Mutating a nanobody against a RelE family toxin

The target is a type II toxin-antitoxin system RelE family toxin from Shinella sp.: MKKVIYSKHVLKAFNQMPADDVRRIRSKFLQYASDPASMANNVKRLQGLEYYRLRVGDWRAIFREDGLIVDVIKVARRDTIYKGIPE

The starting nanobody, numbered sequentially along its chain like the target: EVQLVESGGGLVQPGGSLRLSCAASGGTLSTSVNGWFRQAPGKEREFVAAIDWIVGVTAYADSVKGRFTISADNSKNTAYLQMNSLKPEDTAVYYCAKYNNRGSLDWGQGTLVTVSS

Folding the sequences together gives this model.
Amino acid sequence: MKKVIYSKHVLKAFNQMPADDVRRIRSKFLQYASDPASMANNVKRLQGLEYYRLRVGDWRAIFREDGLIVDVIKVARRDTIYKGIPE
Amino acid sequence: EVQLVESGGGLVQPGGSLRLSCAASGGTLSTSVNGWFRQAPGKEREFVAAIDWIVGVTAYADSVKGRFTISADNSKNTAYLQMNSLKPEDTAVYYCAKYNNRGSLDWGQGTLVTVSS
């Protein structure tokens, strides 16, 4: 079970989102950090790089991970998630 | 150093209920993520439920959703797993786990749950 960390950018985005959607995203990351295999249909690796995408309804979250942490770096609606992503 | 002690396991008939407890000493449960895992004979340990105390969110394995509820009592430094509508396939040793300050899990010794007629 890994630790989930949310960046300042993501925390700001959460403050502008419906509370129920934020709780759903947080719950899905807790499930992923605890049991990655159960989330296989919701998680994809981006472009063979160090980043992954988690889908939750119409929301998408970009994250990276190592053996200890799941580092969530961006959350947005599916049609805007790739705008302004570093690289 | 944190010690975790599970209790509440036993023999129960199908359709029955049990509540497992995980008491912590030497550390506080409410400052981290903790969870329940189980291992049936001849199988790998599998995830059951987890709770992030700081933000108040939970997650469950699909096989237990709607039947199991993770909760806790901060005043007793104890986490609980309420197991309802138990099935023979829920037979396993149930382990409590807590995320520690070194980035890994502390495990309890386990408590056996047997669901059989």

Every structure and mutational effect described here is a computed prediction, not a measurement.

What does p.Trp53Arg/p.Val55Leu do to the starting design? The mutant is predicted to bind more weakly and is set aside. In the binder's CDR2, Trp53 has no lasting contact with the toxin, while Val55 rests against the toxin's helical Arg26. The mutant cannot be placed reliably, so its contacts are unknown. Added positive charge near a basic helix may be unfavorable, but either mutation could be responsible.

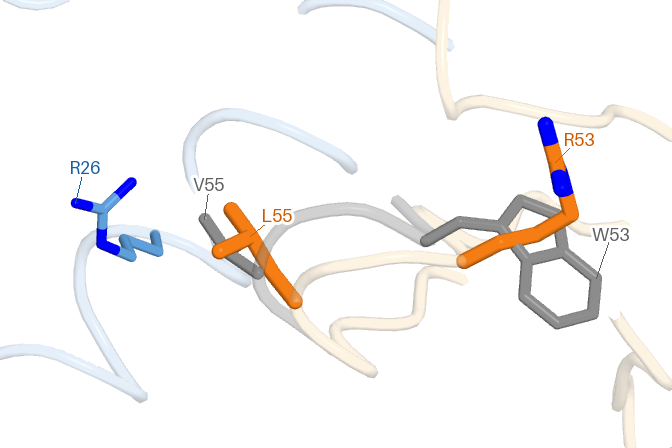
p.Trp53Arg/p.Val55Leu beside target Arg26, with old side chains in gray, new ones in orange and target residues in blue. Each close-up shows one of several predicted models, with close polar atoms joined by dashes; some don't hold up in repeat predictions, and the text doesn't count them.

How does p.Asp52Asn/p.Val57Ala, also in CDR2, compare? Predicted binding is reduced, and the starting design stays. Binder Asp52 only grazes target Leu30, whereas Val57 lies against target Arg26 and Ser27. The mutant has no dependable placement. Removing a negative charge and trimming a nonpolar contact could each carry a cost.

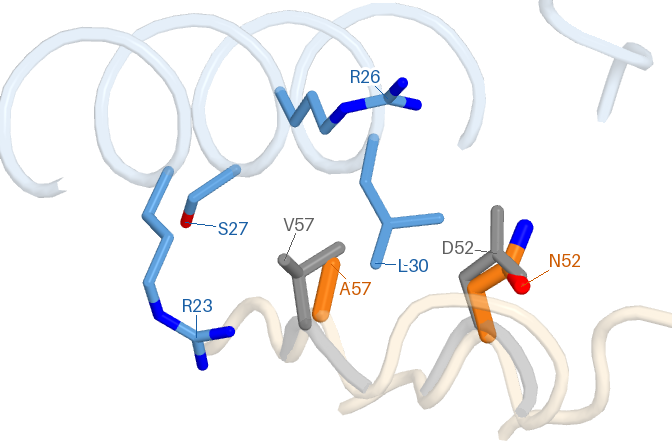
p.Asp52Asn/p.Val57Ala laid onto the earlier pose, with target Arg23, Arg26, Ser27 and Leu30.

What about p.Val55Trp/p.Asn101Arg/p.Ser104Leu? This mutant is predicted to bind more tightly and becomes the working design. Trp55 keeps valine's contact with target Arg26, offering a broad ring of the kind that suits arginine's flat, charged end. Neither CDR3 position, 101 or 104, touches the toxin consistently before or after. Elsewhere, binder Phe37 and Tyr99 gain contact with target Met1, the backbone of binder Tyr60 hydrogen-bonds to target Gln31, and binder Lys65 no longer sits near the similarly charged target Lys28. This comparison cannot divide the credit among the mutations.

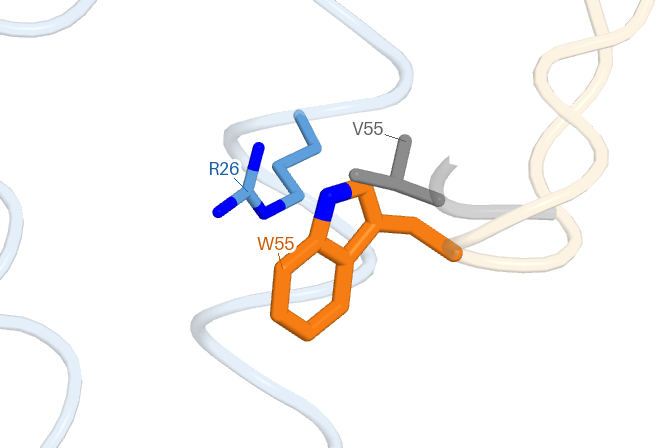
p.Val55Trp beside target Arg26.

What follows from p.Trp55Gln/p.Ala59Asn? It is expected to hurt badly, so the working design stands. The binder gives up its ring against target Arg26, and the small Ala59, which fits against target Leu30 and Gln31, becomes larger and polar. No trustworthy complex emerges. Both spots may prefer nonpolar surface, though their effects are not separated.

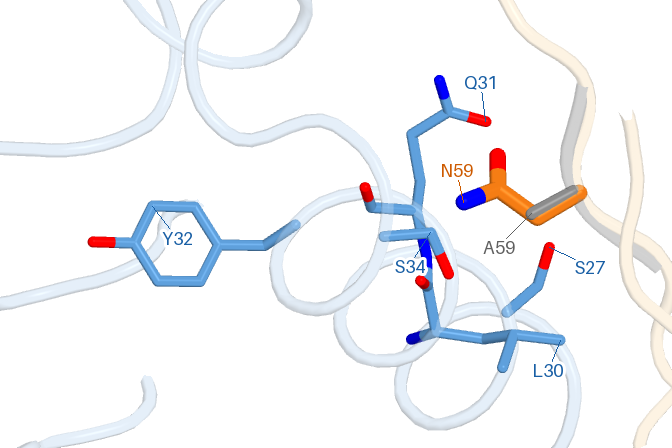
p.Ala59Asn laid onto the earlier pose, with target Ser27, Leu30, Gln31, Tyr32 and Ser34.

How does the CDR3 pair p.Tyr99Val/p.Gly103Ala fare? Predicted binding is improved, and both mutations are carried forward. Val99 keeps tyrosine's contacts with target Met1 and Lys3, while giving up hydrogen bonds to the backbone of target Lys2 and Lys3. Where Gly103 merely brushed Lys3, alanine's methyl group settles against the toxin's strand residues Lys3 and Ile69. Binder Leu104 also reaches target Leu68. Compact nonpolar side chains may let the loop fit this patch more closely.

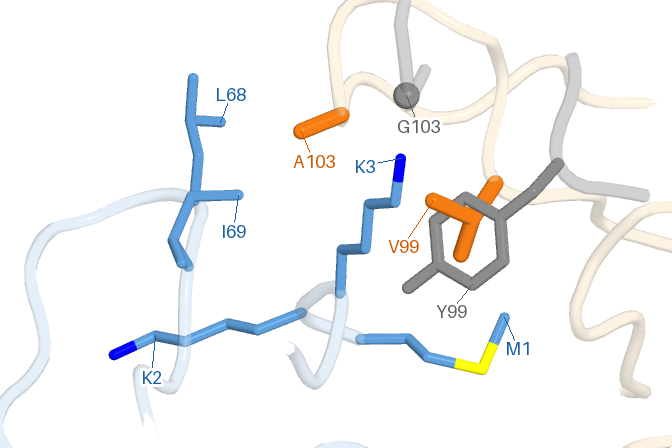
p.Tyr99Val/p.Gly103Ala with target Met1, Lys2, Lys3, Leu68 and Ile69.

What happens with p.Ala50Asp/p.Gly56Tyr in CDR2? The mutant is predicted to bind far more weakly and is dropped. Binder Ala50 sits against target Leu30, and Gly56 makes no regular contact. The mutant's position on the toxin is uncertain. Pressing a charge against leucine is usually costly, and replacing glycine could strain the loop, so either might account for the loss.

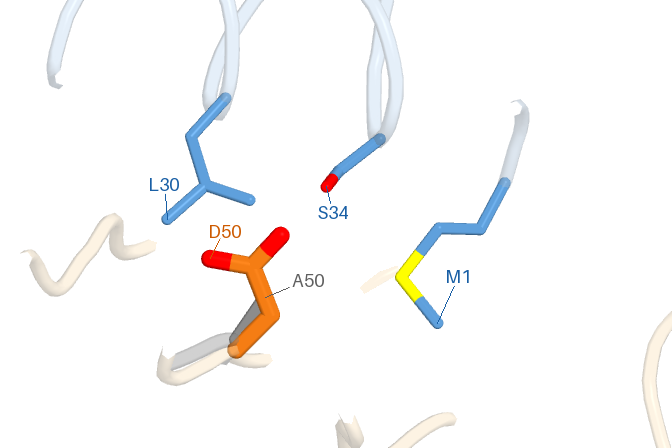
p.Ala50Asp laid onto the earlier pose, with target Met1, Leu30 and Ser34.

What is the effect of p.Thr58Ser? Predicted binding is essentially unchanged, and the working design keeps threonine. This CDR2 residue hydrogen-bonds to target Ser27 through its backbone, and serine does the same. The extra methyl group of threonine appears to matter little.

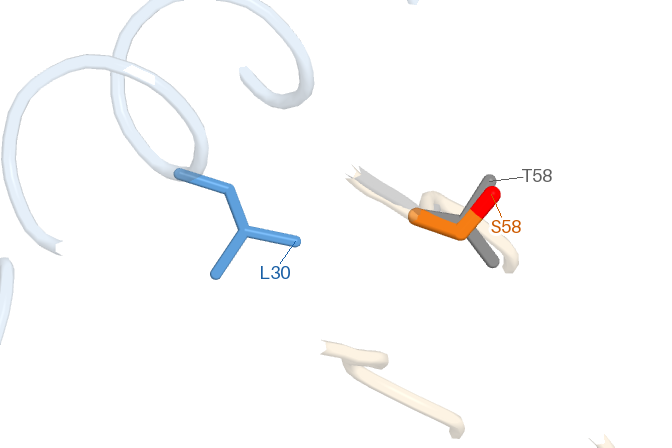
p.Thr58Ser near target Leu30.

And p.Trp55Leu/p.Ala103Pro? Predicted binding is sharply reduced, and neither mutation is kept. The pair alters separate parts of the interface: binder Trp55 against target Arg26, and binder Ala103 against target Lys3 and Ile69. With no credible placement for the mutant, the cause is open. Leucine lacks the aromatic face, and proline could bend CDR3 out of its fit.

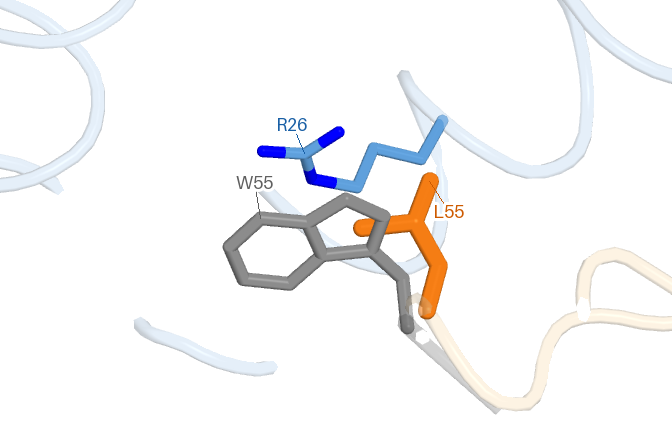
p.Trp55Leu laid onto the earlier pose, with target Arg26.

What does p.Thr31Asp/p.Asp52Glu bring? It is expected to help, and the mutant becomes the working design. Binder position 31, in CDR1, stays out of regular contact, and Glu52 skims target Leu30 just as aspartate did. The visible gain is at binder Trp55, which now also lies against target Val22 and Arg23. A small shift of CDR2 or added negative charge near the basic helix could contribute, but the mutated residues' own contacts do not explain the result.

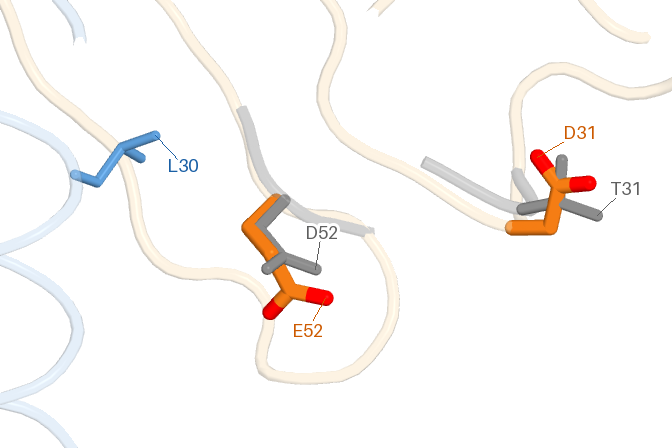
p.Thr31Asp/p.Asp52Glu with target Leu30.

How does p.Thr58Ser behave in this background? Predicted binding stays about level, so Thr58 remains. The hydrogen bond from the binder's backbone to target Ser27 survives with either side chain.

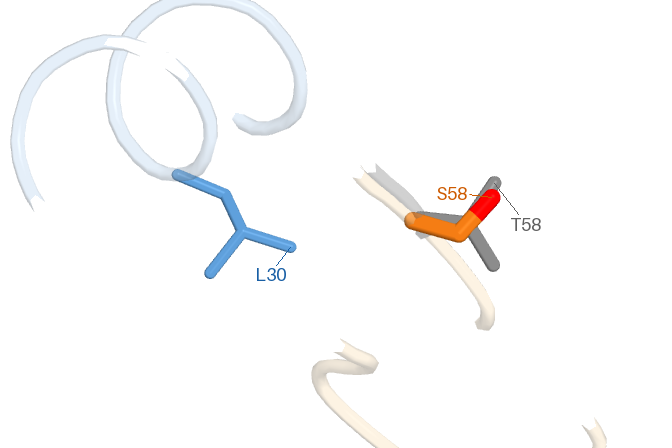
p.Thr58Ser with target Leu30 alongside.

What comes of p.Asn34Asp/p.Leu105Pro? The mutant is predicted to bind more weakly and is not adopted. Binder position 34, in CDR1, has no persistent toxin contact in either form, and Pro105 in CDR3 still meets target Met1 as leucine did. The losses lie elsewhere: binder Ala103 leaves target Lys3 and Ile69, and binder Tyr60 loses its backbone hydrogen bond to target Gln31. Proline may reshape CDR3, or the new charge may disturb the binder's own structure.

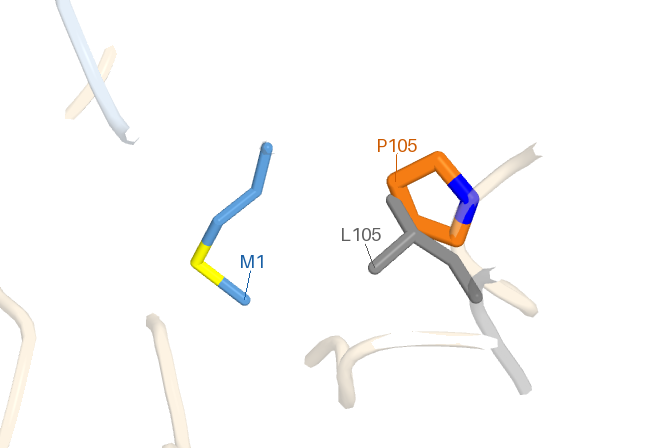
p.Leu105Pro beside target Met1.

What does p.Ile54Ser do on its own? Predicted binding is improved, and Ser54 joins the working design. Neither isoleucine nor serine at this CDR2 position holds a contact with the toxin, but nearby binder Glu52 now forms a salt bridge with target Arg26. The benefit seems indirect: a smaller, polar residue may let the loop settle so that the opposite charges meet.

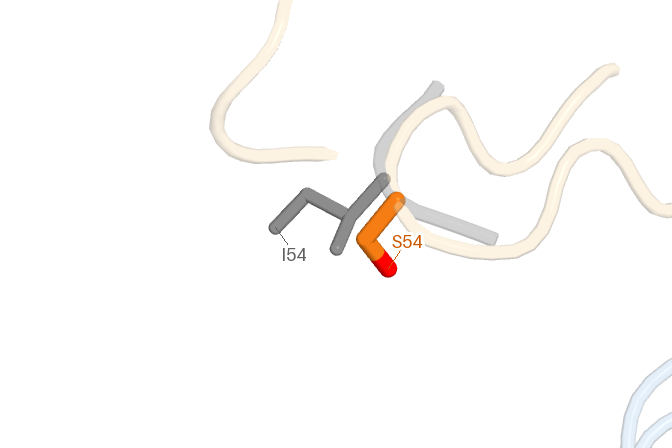
p.Ile54Ser, with no target residue close enough to be drawn.

How does p.Trp55Tyr, one aromatic residue for another, compare? It is expected to hurt, so tryptophan stays. Binder Tyr55 still lies against target Arg26 and adds a hydrogen bond to it, but loses tryptophan's contacts with target Val22 and Arg23. Broad coverage of the helix appears to be worth more than that bond.

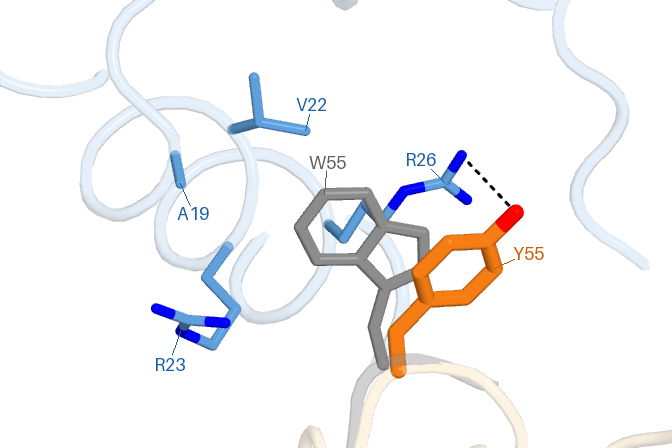
p.Trp55Tyr with target Ala19, Val22, Arg23 and Arg26.

What is the result of p.Glu52Asp/p.Val99Gly? The mutant is predicted to bind much more weakly and is discarded. The shorter Asp52 rests against target Leu30 and no longer makes the salt bridge with target Arg26. Gly99 hardly reaches target Met1 and loses valine's contact with target Lys3. Binder Phe37 also leaves Met1, Trp55 slips from target Val22 and Arg23, and binder Lys65 again approaches target Lys28. Binder Ala103 does gain target Leu68, but the shortened side chains seem to loosen both the helix contact and the Met1 patch, in unknown proportions.

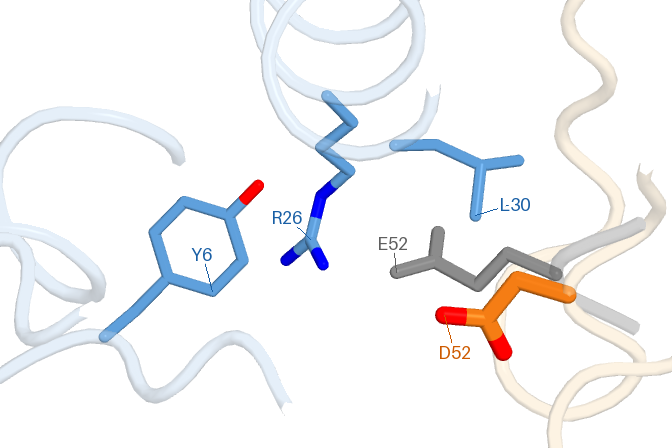
p.Glu52Asp with target Tyr6, Arg26 and Leu30.

What does p.Thr58Ser do with Ser54 in place? Predicted binding is again about the same, and the working design is left alone. Serine preserves the backbone hydrogen bond to target Ser27, consistent with a position that contributes through its main chain.

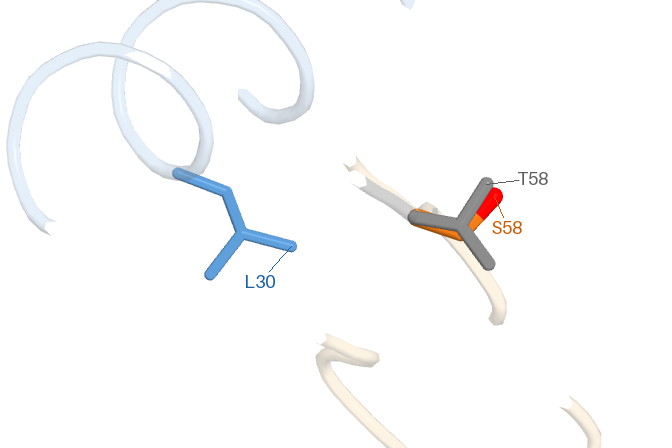
p.Thr58Ser and the nearby target Leu30.

What about p.Val99Tyr, which restores the starting residue? Predicted binding is reduced, and Val99 is retained. Binder Tyr99 touches target Met1, Lys2 and Lys3 and hydrogen-bonds to the backbone of Met1 and Lys2, a richer set of contacts than valine makes. The contacts therefore do not explain the outcome. Perhaps the bulky ring is harder for CDR3 to accommodate. This single mutation does suggest that valine contributed to the earlier gain from p.Tyr99Val/p.Gly103Ala.

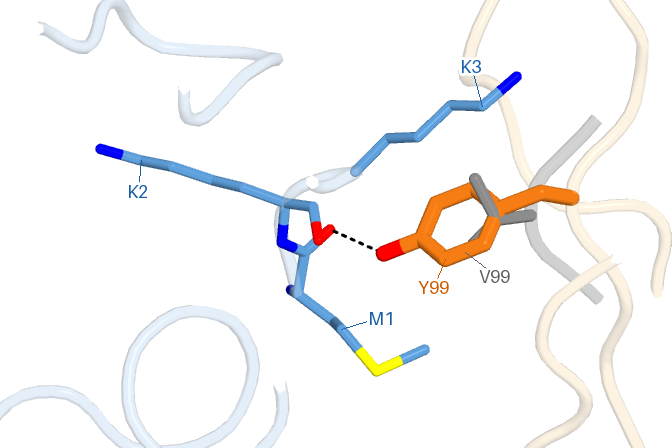
p.Val99Tyr with target Met1, Lys2 and Lys3.

How does p.Asn34Thr fare? The mutant is predicted to bind more tightly and takes over as the working design. Like asparagine, Thr34 makes no lasting contact with the toxin, yet binder Ala103 gains contact with target Leu68. Threonine may support the binder's loops better from within, though the contacts give only this indirect clue.

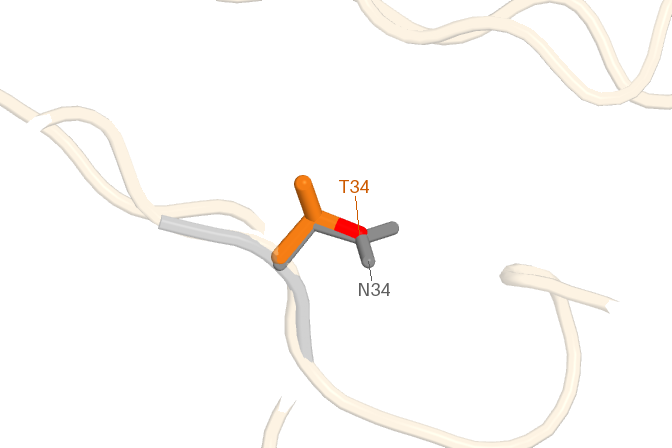
p.Asn34Thr, with no target residue near enough to show.

What happens when p.Trp55Val brings back the original valine? It is expected to hurt, and Trp55 is kept. Valine reaches target Arg26 but not Val22 or Arg23, and binder Tyr60 loses its backbone hydrogen bond to target Gln31. Together with the tyrosine mutant, this isolates a preference for tryptophan, probably because its large ring spans more of the helix.

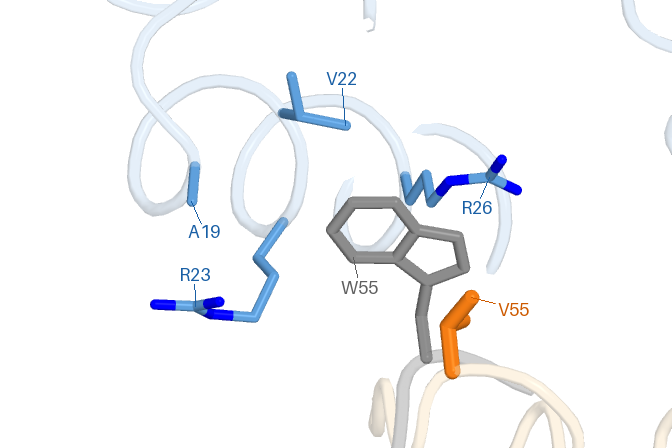
p.Trp55Val with target Ala19, Val22, Arg23 and Arg26.

And what of p.Arg101Asn, another return to the starting residue? Predicted binding is practically unchanged, so the working design keeps arginine. Either side chain at this CDR3 position only brushes target Lys3. Binder Val99 and Leu105 lose contact with target Met1, without an evident cost. Arg101 thus seems to add little in this background.

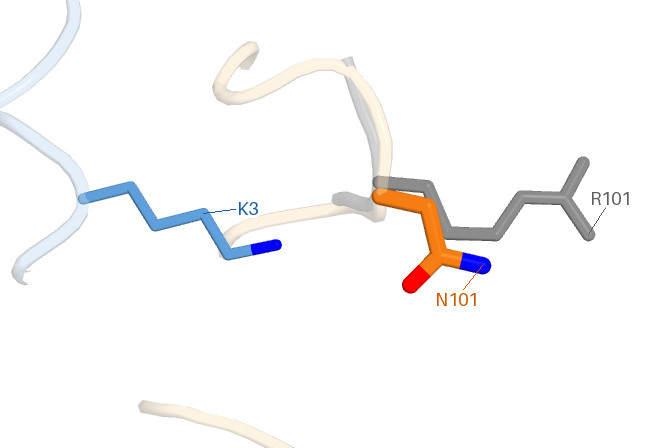
p.Arg101Asn beside target Lys3.

The best design overall is the working design reached with p.Asn34Thr. It carries p.Thr31Asp/p.Asn34Thr/p.Asp52Glu/p.Ile54Ser/p.Val55Trp/p.Tyr99Val/p.Asn101Arg/p.Gly103Ala/p.Ser104Leu, has a confidently modelled interface, and is predicted to bind far more tightly than the starting nanobody.

Its sequence is: EVQLVESGGGLVQPGGSLRLSCAASGGTLSDSVTGWFRQAPGKEREFVAAIEWSWGVTAYADSVKGRFTISADNSKNTAYLQMNSLKPEDTAVYYCAKVNRRALLDWGQGTLVTVSS

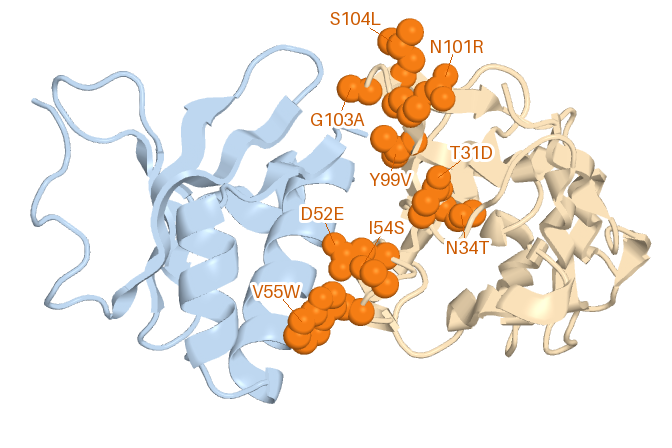
The whole final complex, with the target in pale blue, the binder in pale orange and side chains that differ from the start as orange spheres.

So what does this toxin want from a binder? Along its helix, the predictions favor tryptophan at binder position 55, covering target Val22, Arg23 and Arg26, and glutamate at 52, long enough to pair with Arg26. Small nonpolar binder residues line the same helix: Val57 against Arg23, Arg26 and Ser27, Ala50 against Leu30, and Ala59 against Leu30 and Gln31. The binder's backbone at 58 and 60 bonds to target Ser27 and Gln31, with threonine or serine equally acceptable at 58, and framework Phe47 meets target Ser34 and Asp35.

At the patch formed by target Met1, Lys3, Leu68 and Ile69, the predictions favor nonpolar side chains: the binder's compact Val99 and Ala103, joined by Val33, Phe37, Leu104 and Leu105. Away from direct contact, they favor Ser54 and Thr34 in the binder, probably for shaping its loops.

The predictions argue against tyrosine or valine at binder position 55 and tyrosine at 99, even though the tyrosines add hydrogen bonds. Other changes were unfavorable only in pairs, so the warnings are less certain: polar or charged residues at 50 and 59, proline at 103 or 105, and shorter side chains at 52, 57 and 99.